# Mutating a nanobody against an archaeal transcription elongation factor

The site on this Thermoprotei transcription elongation factor poses a mixed chemical problem. A cysteine-rich loop, a helix and the loop that follows it present nonpolar side chains among acidic ones and exposed backbone. A binder has to cover the greasy parts without stranding polar groups away from water.

Target sequence: MGRRRKKYKKVIRKVRRIPSVFQCPNCGSRSLTIEFNKGFDEEGRKIAVIRCGTCGLRAEMHVPEIYETVDVYGKFIDRFTEGTIEITFVKKVEEEVPEFTGEI

Starting binder, a nanobody of 116 residues: EVQLVESGGGQVETGGSLRLSCQASGSTSSILIMAWFRQRPGKEREFVATILVKTDKRTYGSSVKGRFTISRDNAKSTVYLQMNSLKPEDTAVYYCYAFTRGDVSWGQGTQVTVSS

Predicted structure:
């Protein structure tokens, strides 16, 4: 059962979480991740959540079901650079940092 | 390709001010975002300020918000960082950054040293 082959035209099931790390346009770090939420909007589009682990950038986009993370990234860059997407920043929480040596 | 050259770094006392400049050359019409980053001694490079070329929308890191101001001169393809109320923890090498679609360019950096 170690087969890697995915059949073409398969319906993309929600549980496939393929890590995708992209360059963040806001901070330049390779910390931008894109994940798809469960569920769809009223027009059958899926919801992509875009987050940067370095600067805390967060955005959401409603995209066609066939979009993969690379397609979302391209569209996000378009809208980010045009200023046509709402951006929020997740506040860094500093809690219990008693001895964070050797951790990253 | 885009080339970036920073200038304006130097030494200043706590509470002082400096203004950094970054001049872009090459394919400057392809630049979508310009920004400033810094690398403090022994630390990772961190975000300081960003400006979107098309809309002039500006974003700042929390540690510099209210003290630093990013701006640019459209005619010269130049971006600036005005740094006020400088603190010793602002001591770092400051890097200019330009984002084109799918590519990033960095300057070589300019040293800023804030003395006690």
């Amino acid at each position: 059962m170690g087969r890697r082959r995915k059949k073409y035209k398969k319906v993309i099931r929600k549980v496939r979480r393929i890590p995708s790390v992209f360059q963040c346009p806001n901070c330049g770090s390779r910390s931008l991740t894109i994940e798809f939420n469960k569920g769809f909007d009223e027009e059958g589009r899926k919801i992509a959540v875009i987050r940067c682990g370095t600067c805390g950038l967060r955005a959401e986009m409603h995209v066609p079901e066939i979009y993969e993370t690379v397609d979302v990234y391209g569209k996000f860059i378009d809208r980010f650079t045009e200023g046509t997407i709402e951006i929020t920043f997740v506040k860094k929480v500093e809690e219990e940092v008693p001895e964070f040596t050797g951790e990253i | 390709e885009v080339q970036l050259v920073e200038s304006g770094g130097g030494q200043v006392e706590t509470g002082g001010s400096l203004r950094l400049s970054c001049q872009a050359s090459g394919s400057t019409s392809s630049i979508l975002i310009m920004a400033w980053f810094r690398q403090r001694p022994g630390k990772e490079r961190e975000f300081v300020a960003t400006i979107l070329v098309k809309t002039d929308k500006r974003t700042y890191g929390s540690s510099v918000k209210g003290r630093f101001t990013i701006s640019r001169d459209n005619a010269k393809s130049t971006v600036y960082l005005q740094m006020n109320s400088l603190k010793p923890e602002d001591t770092a090498v400051y890097y200019c950054y330009a984002f084109t679609r799918g590519d990033v360019s960095w300057g070589q950096g300019t040293q800023v040293t804030v003395s006690s």

All structures and outcomes here are in silico predictions, not measurements. Numbering runs sequentially along each chain and follows no antibody scheme. Each design is made from, and compared with, the best one so far, called the reference.

## I to V at position 33, D to G at 56, T to I at 59

In the starting binder, I33 of CDR1 rests on target P25, F80 and T81. In CDR2, D56 has no steady contact and T59 touches target F89. Together, the mutations make predicted binding stronger, and this design becomes the reference.

V33 keeps only F80, while I59 reaches both F80 and F89. Binder T50, previously bonded to the backbone of target N26, gains a hydrogen bond to that residue. Isoleucine plausibly suits the aromatic rings better than threonine, but no mutation is isolated.

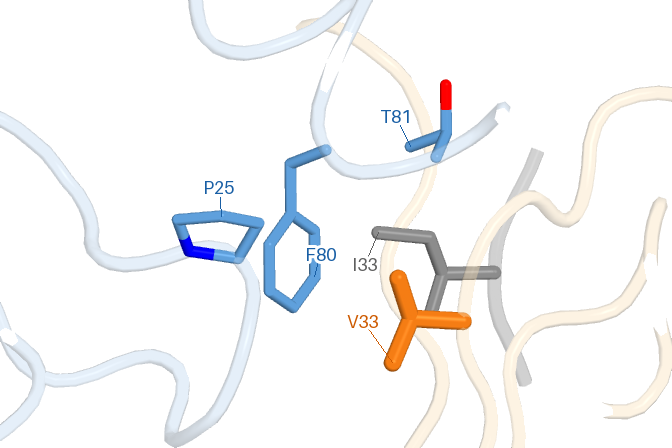
I to V at position 33 near target P25, F80 and T81, with the old side chain gray, the new one orange and target residues blue. These views use one predicted model apiece and draw its polar contacts as dashes; some don't hold up in repeat predictions, and the text doesn't count them.

## L to I at position 52, T to S at 55

In CDR2, L52 lies against target F80, and T55 grazes target E82. Modelling the pair suggests better binding, so both carry forward.

I52 covers target T81 as well as F80, and S55 brushes E82 and G83. Binder F99 also reaches T81, while Y97 loses its bond to the target C24 backbone and V104 leaves target Q23. Isoleucine's branching may fit the helix end better, though serine could contribute.

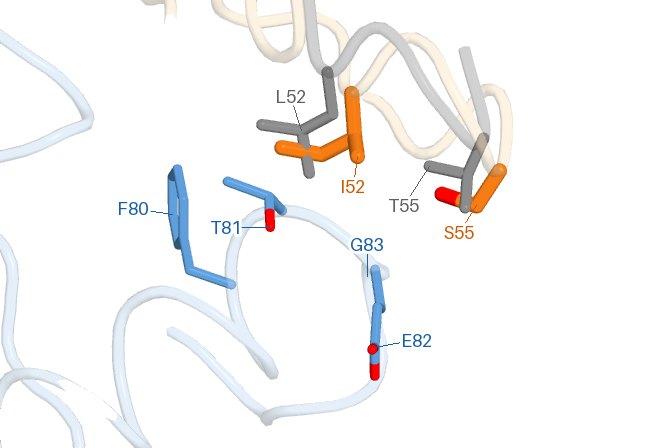
L to I at position 52 and T to S at 55, beside target F80 through G83.

## L to D at position 32, T to R at 50

L32 of CDR1 touches target T81, and T50 of CDR2 hydrogen-bonds to target N26. The substitutions sharply reduce predicted affinity, and the reference stands.

No reliable pose emerges, so new contacts cannot be read. Either new charge could be costly to bury, and arginine may not fit threonine's space.

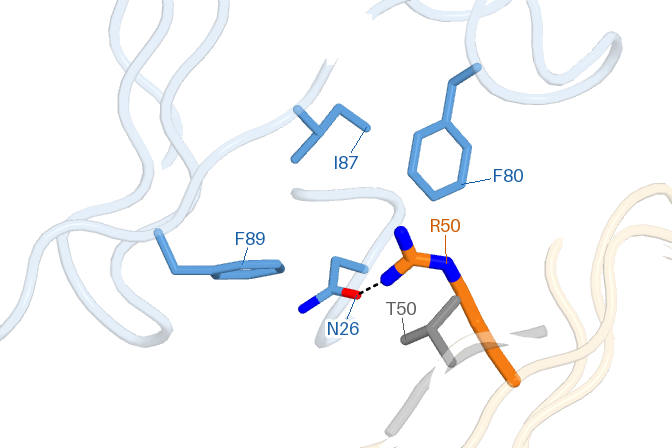
T to R at position 50, with target N26, F80, I87 and F89.

## I to P at position 52, K to A at 57

Binder I52 covers target F80 and T81. K57, also in CDR2, lies on target G83 and bonds to the I85 backbone. This variant seems, in the model, to bind less strongly than the reference and is dropped.

P52 still touches F80 and T81, but A57 has no steady partner and the pose shifts. Losing the lysine's contacts or constraining the loop with proline could each be responsible.

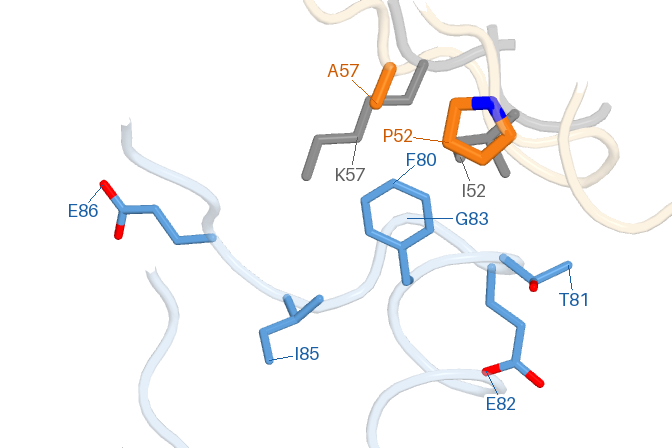
I to P at position 52 and K to A at 57, near target F80, T81, G83 and I85.

## L to F at position 32, I to P at 52, S to T at 55

Binder L32 meets target T81, I52 meets F80 and T81, and S55 skims E82 and G83. With these mutations, binding is expected to be severely compromised, and none is kept.

The binder cannot be placed with confidence. Proline again accompanies a loss, but its share cannot be separated from the others.

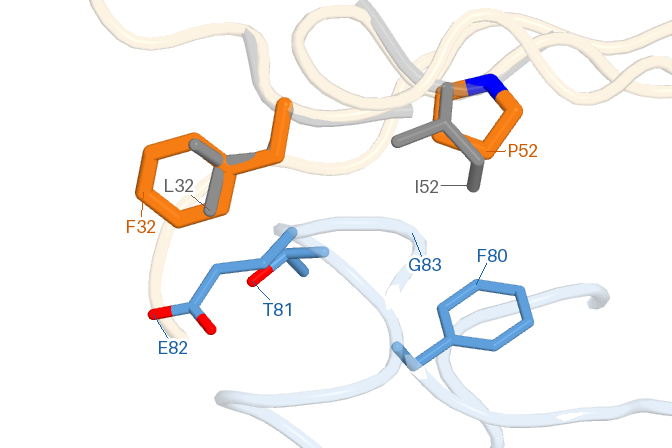
I to P at position 52 and L to F at 32, laid onto the reference pose beside target F80 through G83.

## I to S at position 52

Binder I52 offers a branched hydrocarbon to target F80 and T81. With serine here, the target is predicted to find the binder a much looser partner, so isoleucine stays.

S52 hydrogen-bonds to the T81 backbone, the pose shifts, and binder F99 loses T81. The new bond apparently cannot replace nonpolar cover over the helix end.

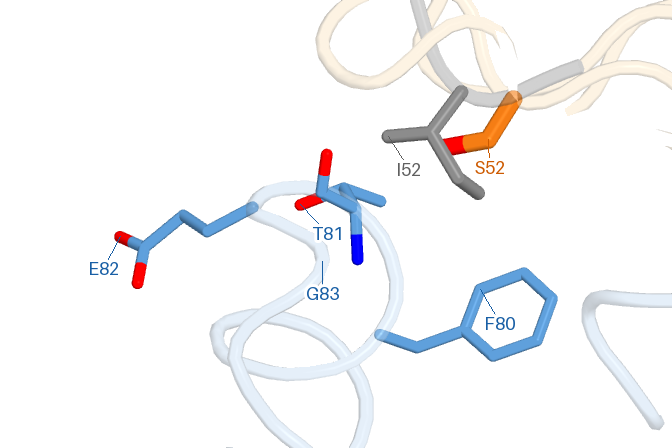
I to S at position 52, with target F80 through G83.

## F to V at position 99

F99 of CDR3 spans target P25 in the cysteine-rich loop and I77 and T81 in the helix. Valine makes predicted binding far weaker and is not kept.

The model settles on no dependable pose. Valine is still hydrophobic, so the likely deficit is the ring's reach and broad face.

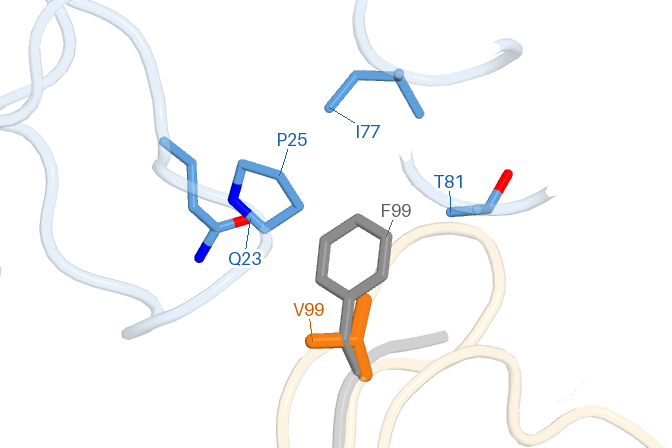
F to V at position 99, laid onto the reference pose near target P25, I77 and T81.

## T to A at position 50

Binder T50 hydrogen-bonds to target N26. Modelling alanine suggests much poorer binding, and threonine remains.

The resulting pose is too uncertain to interpret. Alanine adds neither bulk nor charge, so the loss probably reflects what is removed: the hydroxyl, the branched shape, or both.

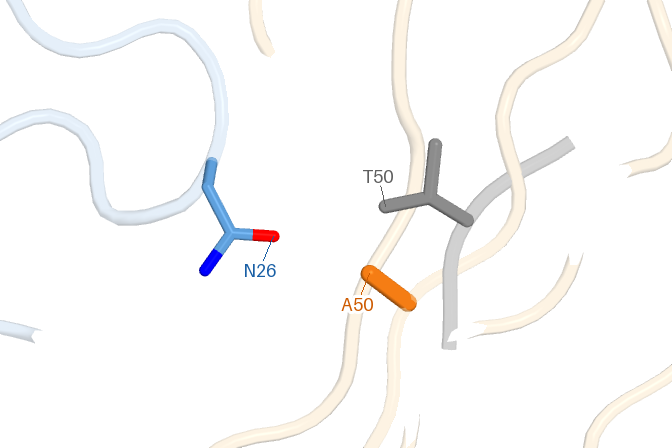
T to A at position 50, beside target N26.

## T to V at position 50, F to D at 99, R to K at 101

Binder T50 bonds to target N26, F99 covers P25, I77 and T81, and R101 of CDR3 forms a salt bridge with target D78. The substitutions greatly reduce computed affinity and are discarded.

No trustworthy pose results. Lysine preserves the charge, so suspicion falls more on the missing hydroxyl and on a carboxylate facing a largely nonpolar patch, though neither is isolated.

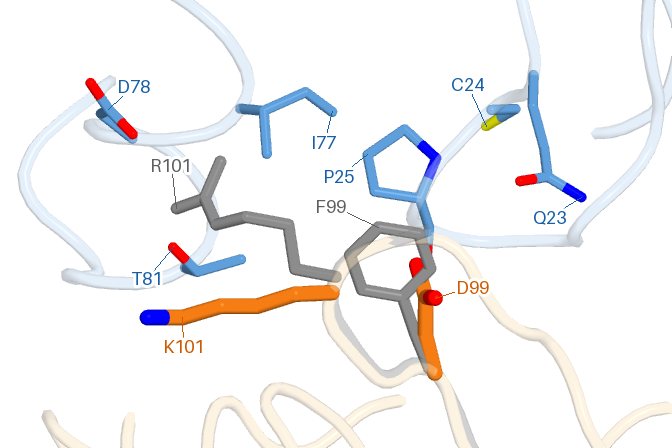
F to D at position 99 and R to K at 101, laid onto the reference pose near target P25, I77, D78 and T81.

## Y to H at position 97

Y97 of CDR3 lies along target P25 through G28, hydrogen-bonding to the backbone of P25 and G28. The histidine variant seems, by prediction, to bind less strongly than the reference and is set aside.

In a shifted pose, H97 touches target C27 and bonds to the N26 backbone. The smaller, more polar ring probably covers this loop less well.

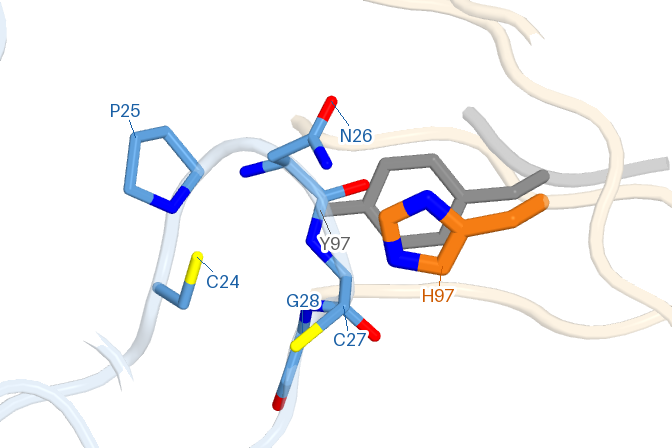
Y to H at position 97, against target C24 through G28.

## L to F at position 32, F to G at 99

Binder L32 and F99 both touch target T81, and F99 also reaches P25 and I77. With both mutations, modelled binding is compromised, and the reference holds.

G99 makes no steady contact, the pose shifts, and F32 spreads over target P25, F80 and T81. The loss is milder than with valine alone at 99, which hints that the new ring partly replaces the old one.

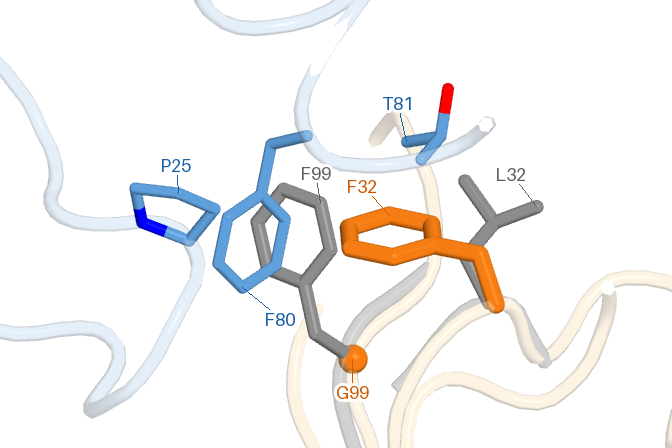
L to F at position 32 and F to G at 99, with the old binder laid onto the new pose near target P25, F80 and T81.

## S to M at position 55

Binder S55 only brushes target E82 and G83, where the helix ends. Methionine is expected to give the target a far looser partner and is not adopted.

M55 presses against both residues, but the pose shifts and binder F99 loses target T81. A long nonpolar chain may suit this polar edge poorly, despite the closer contact.

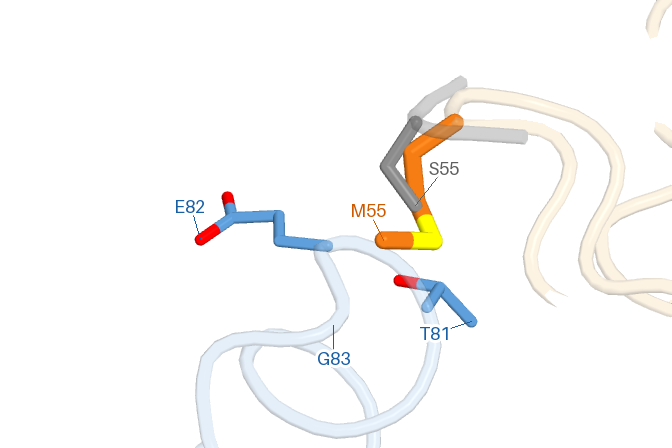
S to M at position 55, with target T81, E82 and G83.

## G to L at position 102

G102 of CDR3 has no lasting contact with the target. Leucine makes predicted binding stronger and joins the reference.

L102 has no lasting contact either, so the contacts do not explain the gain. Replacing glycine might restrain the loop that carries Y97 and F99, but that is conjecture.

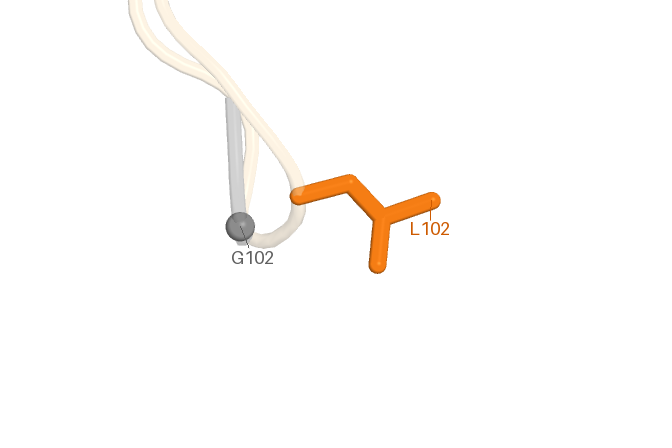
G to L at position 102, with no target residue close enough to draw.

## S to N at position 55

Binder S55 still sits at the fringe of target E82 and G83. Modelling asparagine suggests better binding, and this design becomes the reference.

N55 hydrogen-bonds to the backbone of both residues. Helix ends often leave backbone groups unpaired, and a short amide seems to have the reach and polarity to meet them.

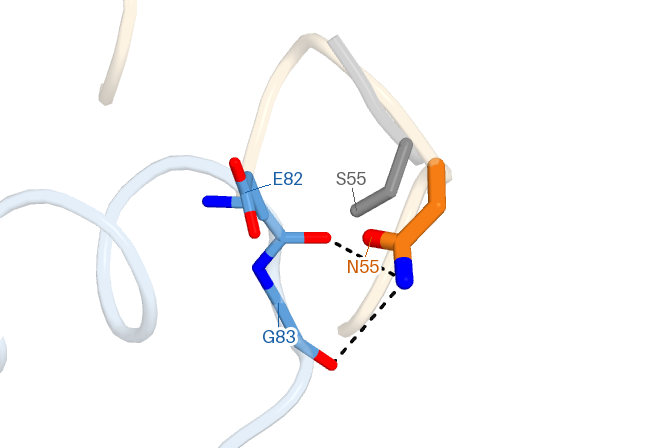
S to N at position 55, beside target E82 and G83.

## Y to F at position 97, R to N at 101

Binder Y97 covers target P25 through G28 and bonds to that loop's backbone, while R101 pairs with target D78. The substitutions are about neutral for predicted affinity, so the reference is unchanged.

F97 keeps the packing without the hydrogen bonds, and N101 merely grazes target I77. The ring may matter more than the hydroxyl or the salt bridge, although the mutations could offset each other.

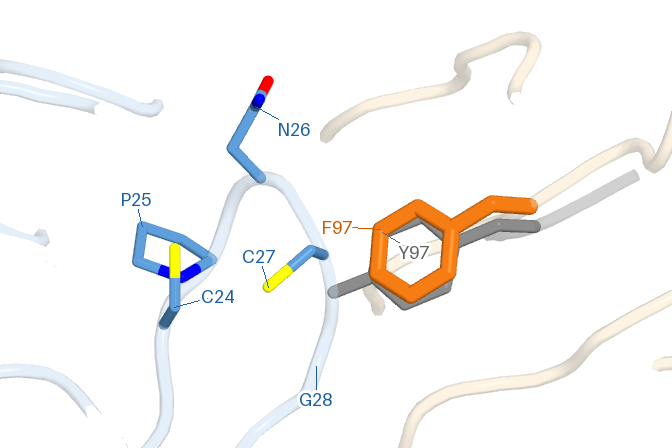
Y to F at position 97, against target C24 through G28.

## T to H at position 50, N to Y at 55, I to R at 59

Binder T50 bonds to target N26, N55 bonds to the E82 and G83 backbone, and I59 now rests on target I87 and F89. The variant seems, in the model, to bind far less strongly than the reference and is dropped.

Its placement is unresolved. Each new side chain is larger, so crowding is plausible, as is a penalty for charge on a nonpolar patch.

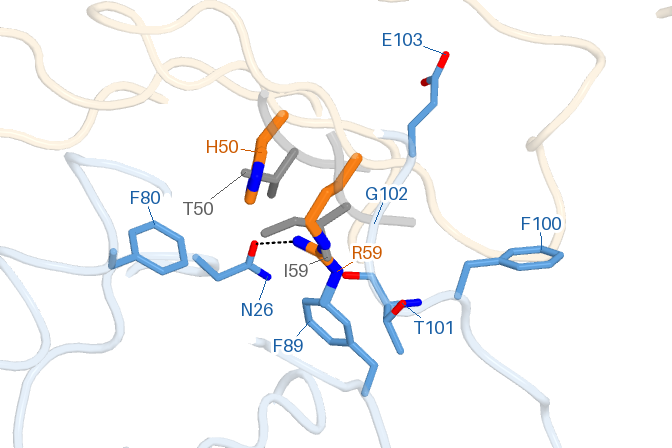
I to R at position 59 and T to H at 50, near target N26, F80 and F89.

## N to L at position 55

Binder N55 engages the backbone of target E82 and G83. With leucine, binding is predicted to be badly compromised, so asparagine stays.

L55 touches E82 but makes neither bond. Nearby, binder I52 loses target G83, K54 loses E82, and K57 loses its bond to the I85 backbone. Leucine and asparagine are similar in size, which points to polarity as the important difference.

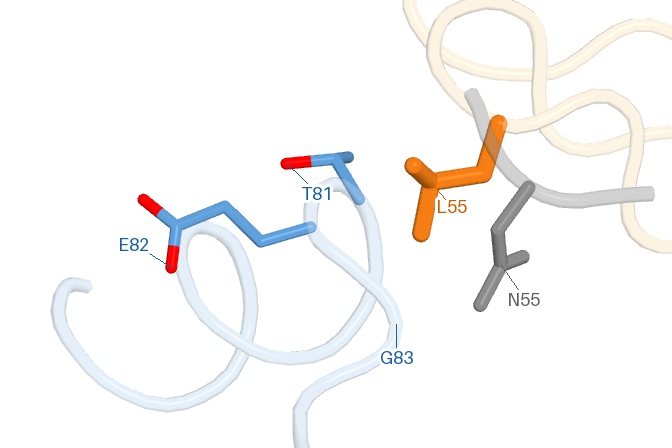
N to L at position 55, with target T81, E82 and G83.

## I to L at position 52, V to A at 104

Binder I52 touches target F80, T81 and G83, and V104 of CDR3 touches target G28. With these mutations, the target is predicted to find the binder a much looser partner, and neither is kept.

L52 holds only F80, and A104 skims target Q23 and G28. Binder N55 and K57 both lose G83, and framework F37 loses target N26. Isoleucine may help seat CDR2, consistent with the earlier gain, but leucine and isoleucine are never compared alone.

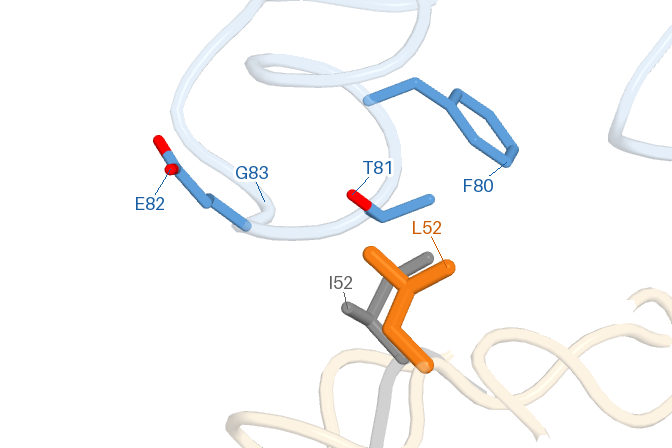
I to L at position 52, with target F80 through G83.

## The final design

The best design carries V33, I52, N55, G56, I59 and L102 as its changes from the start. It is predicted to bind far better than the starting nanobody, with a confidently modelled interface.

Final sequence: EVQLVESGGGQVETGGSLRLSCQASGSTSSILVMAWFRQRPGKEREFVATIIVKNGKRIYGSSVKGRFTISRDNAKSTVYLQMNSLKPEDTAVYYCYAFTRLDVSWGQGTQVTVSS

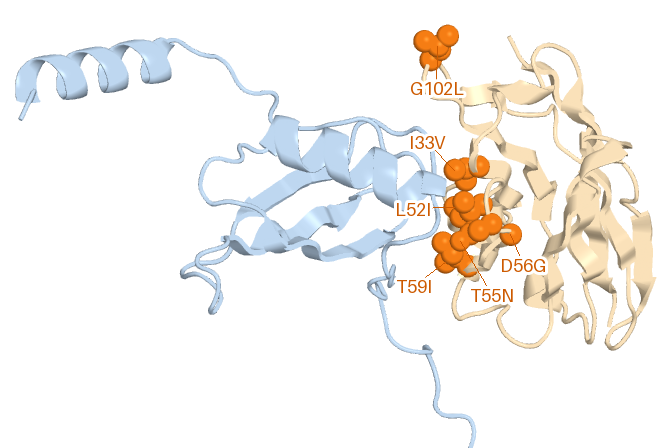
The whole final complex, with the target pale blue, the binder pale orange and side chains that differ from the start as orange spheres.

## What this target wants from a binder

The predictions favor well-shaped nonpolar cover over the helix and its neighbouring loops. Binder I52 lies on target F80, T81 and G83, while F99 bridges target P25 and T81. Binder L32, V33 and I59 extend this cover, though their separate contributions are untested.

At the cysteine-rich loop, they favor threonine at binder position 50, bonded to target N26, and tyrosine or possibly phenylalanine at 97, with framework F37 and F47 alongside. Where the helix ends, they favor asparagine at 55 for backbone hydrogen bonds, next to K57 bonding to target I85. Leucine at 102 is favored without an evident contact, and the salt bridge from binder R101 may be dispensable.

The predictions argue against serine at 52, alanine at 50, histidine at 97, removing the ring at 99, and methionine or leucine at 55. Proline at 52 and bulky residues at 50 are also suspect, though they appear only alongside other mutations.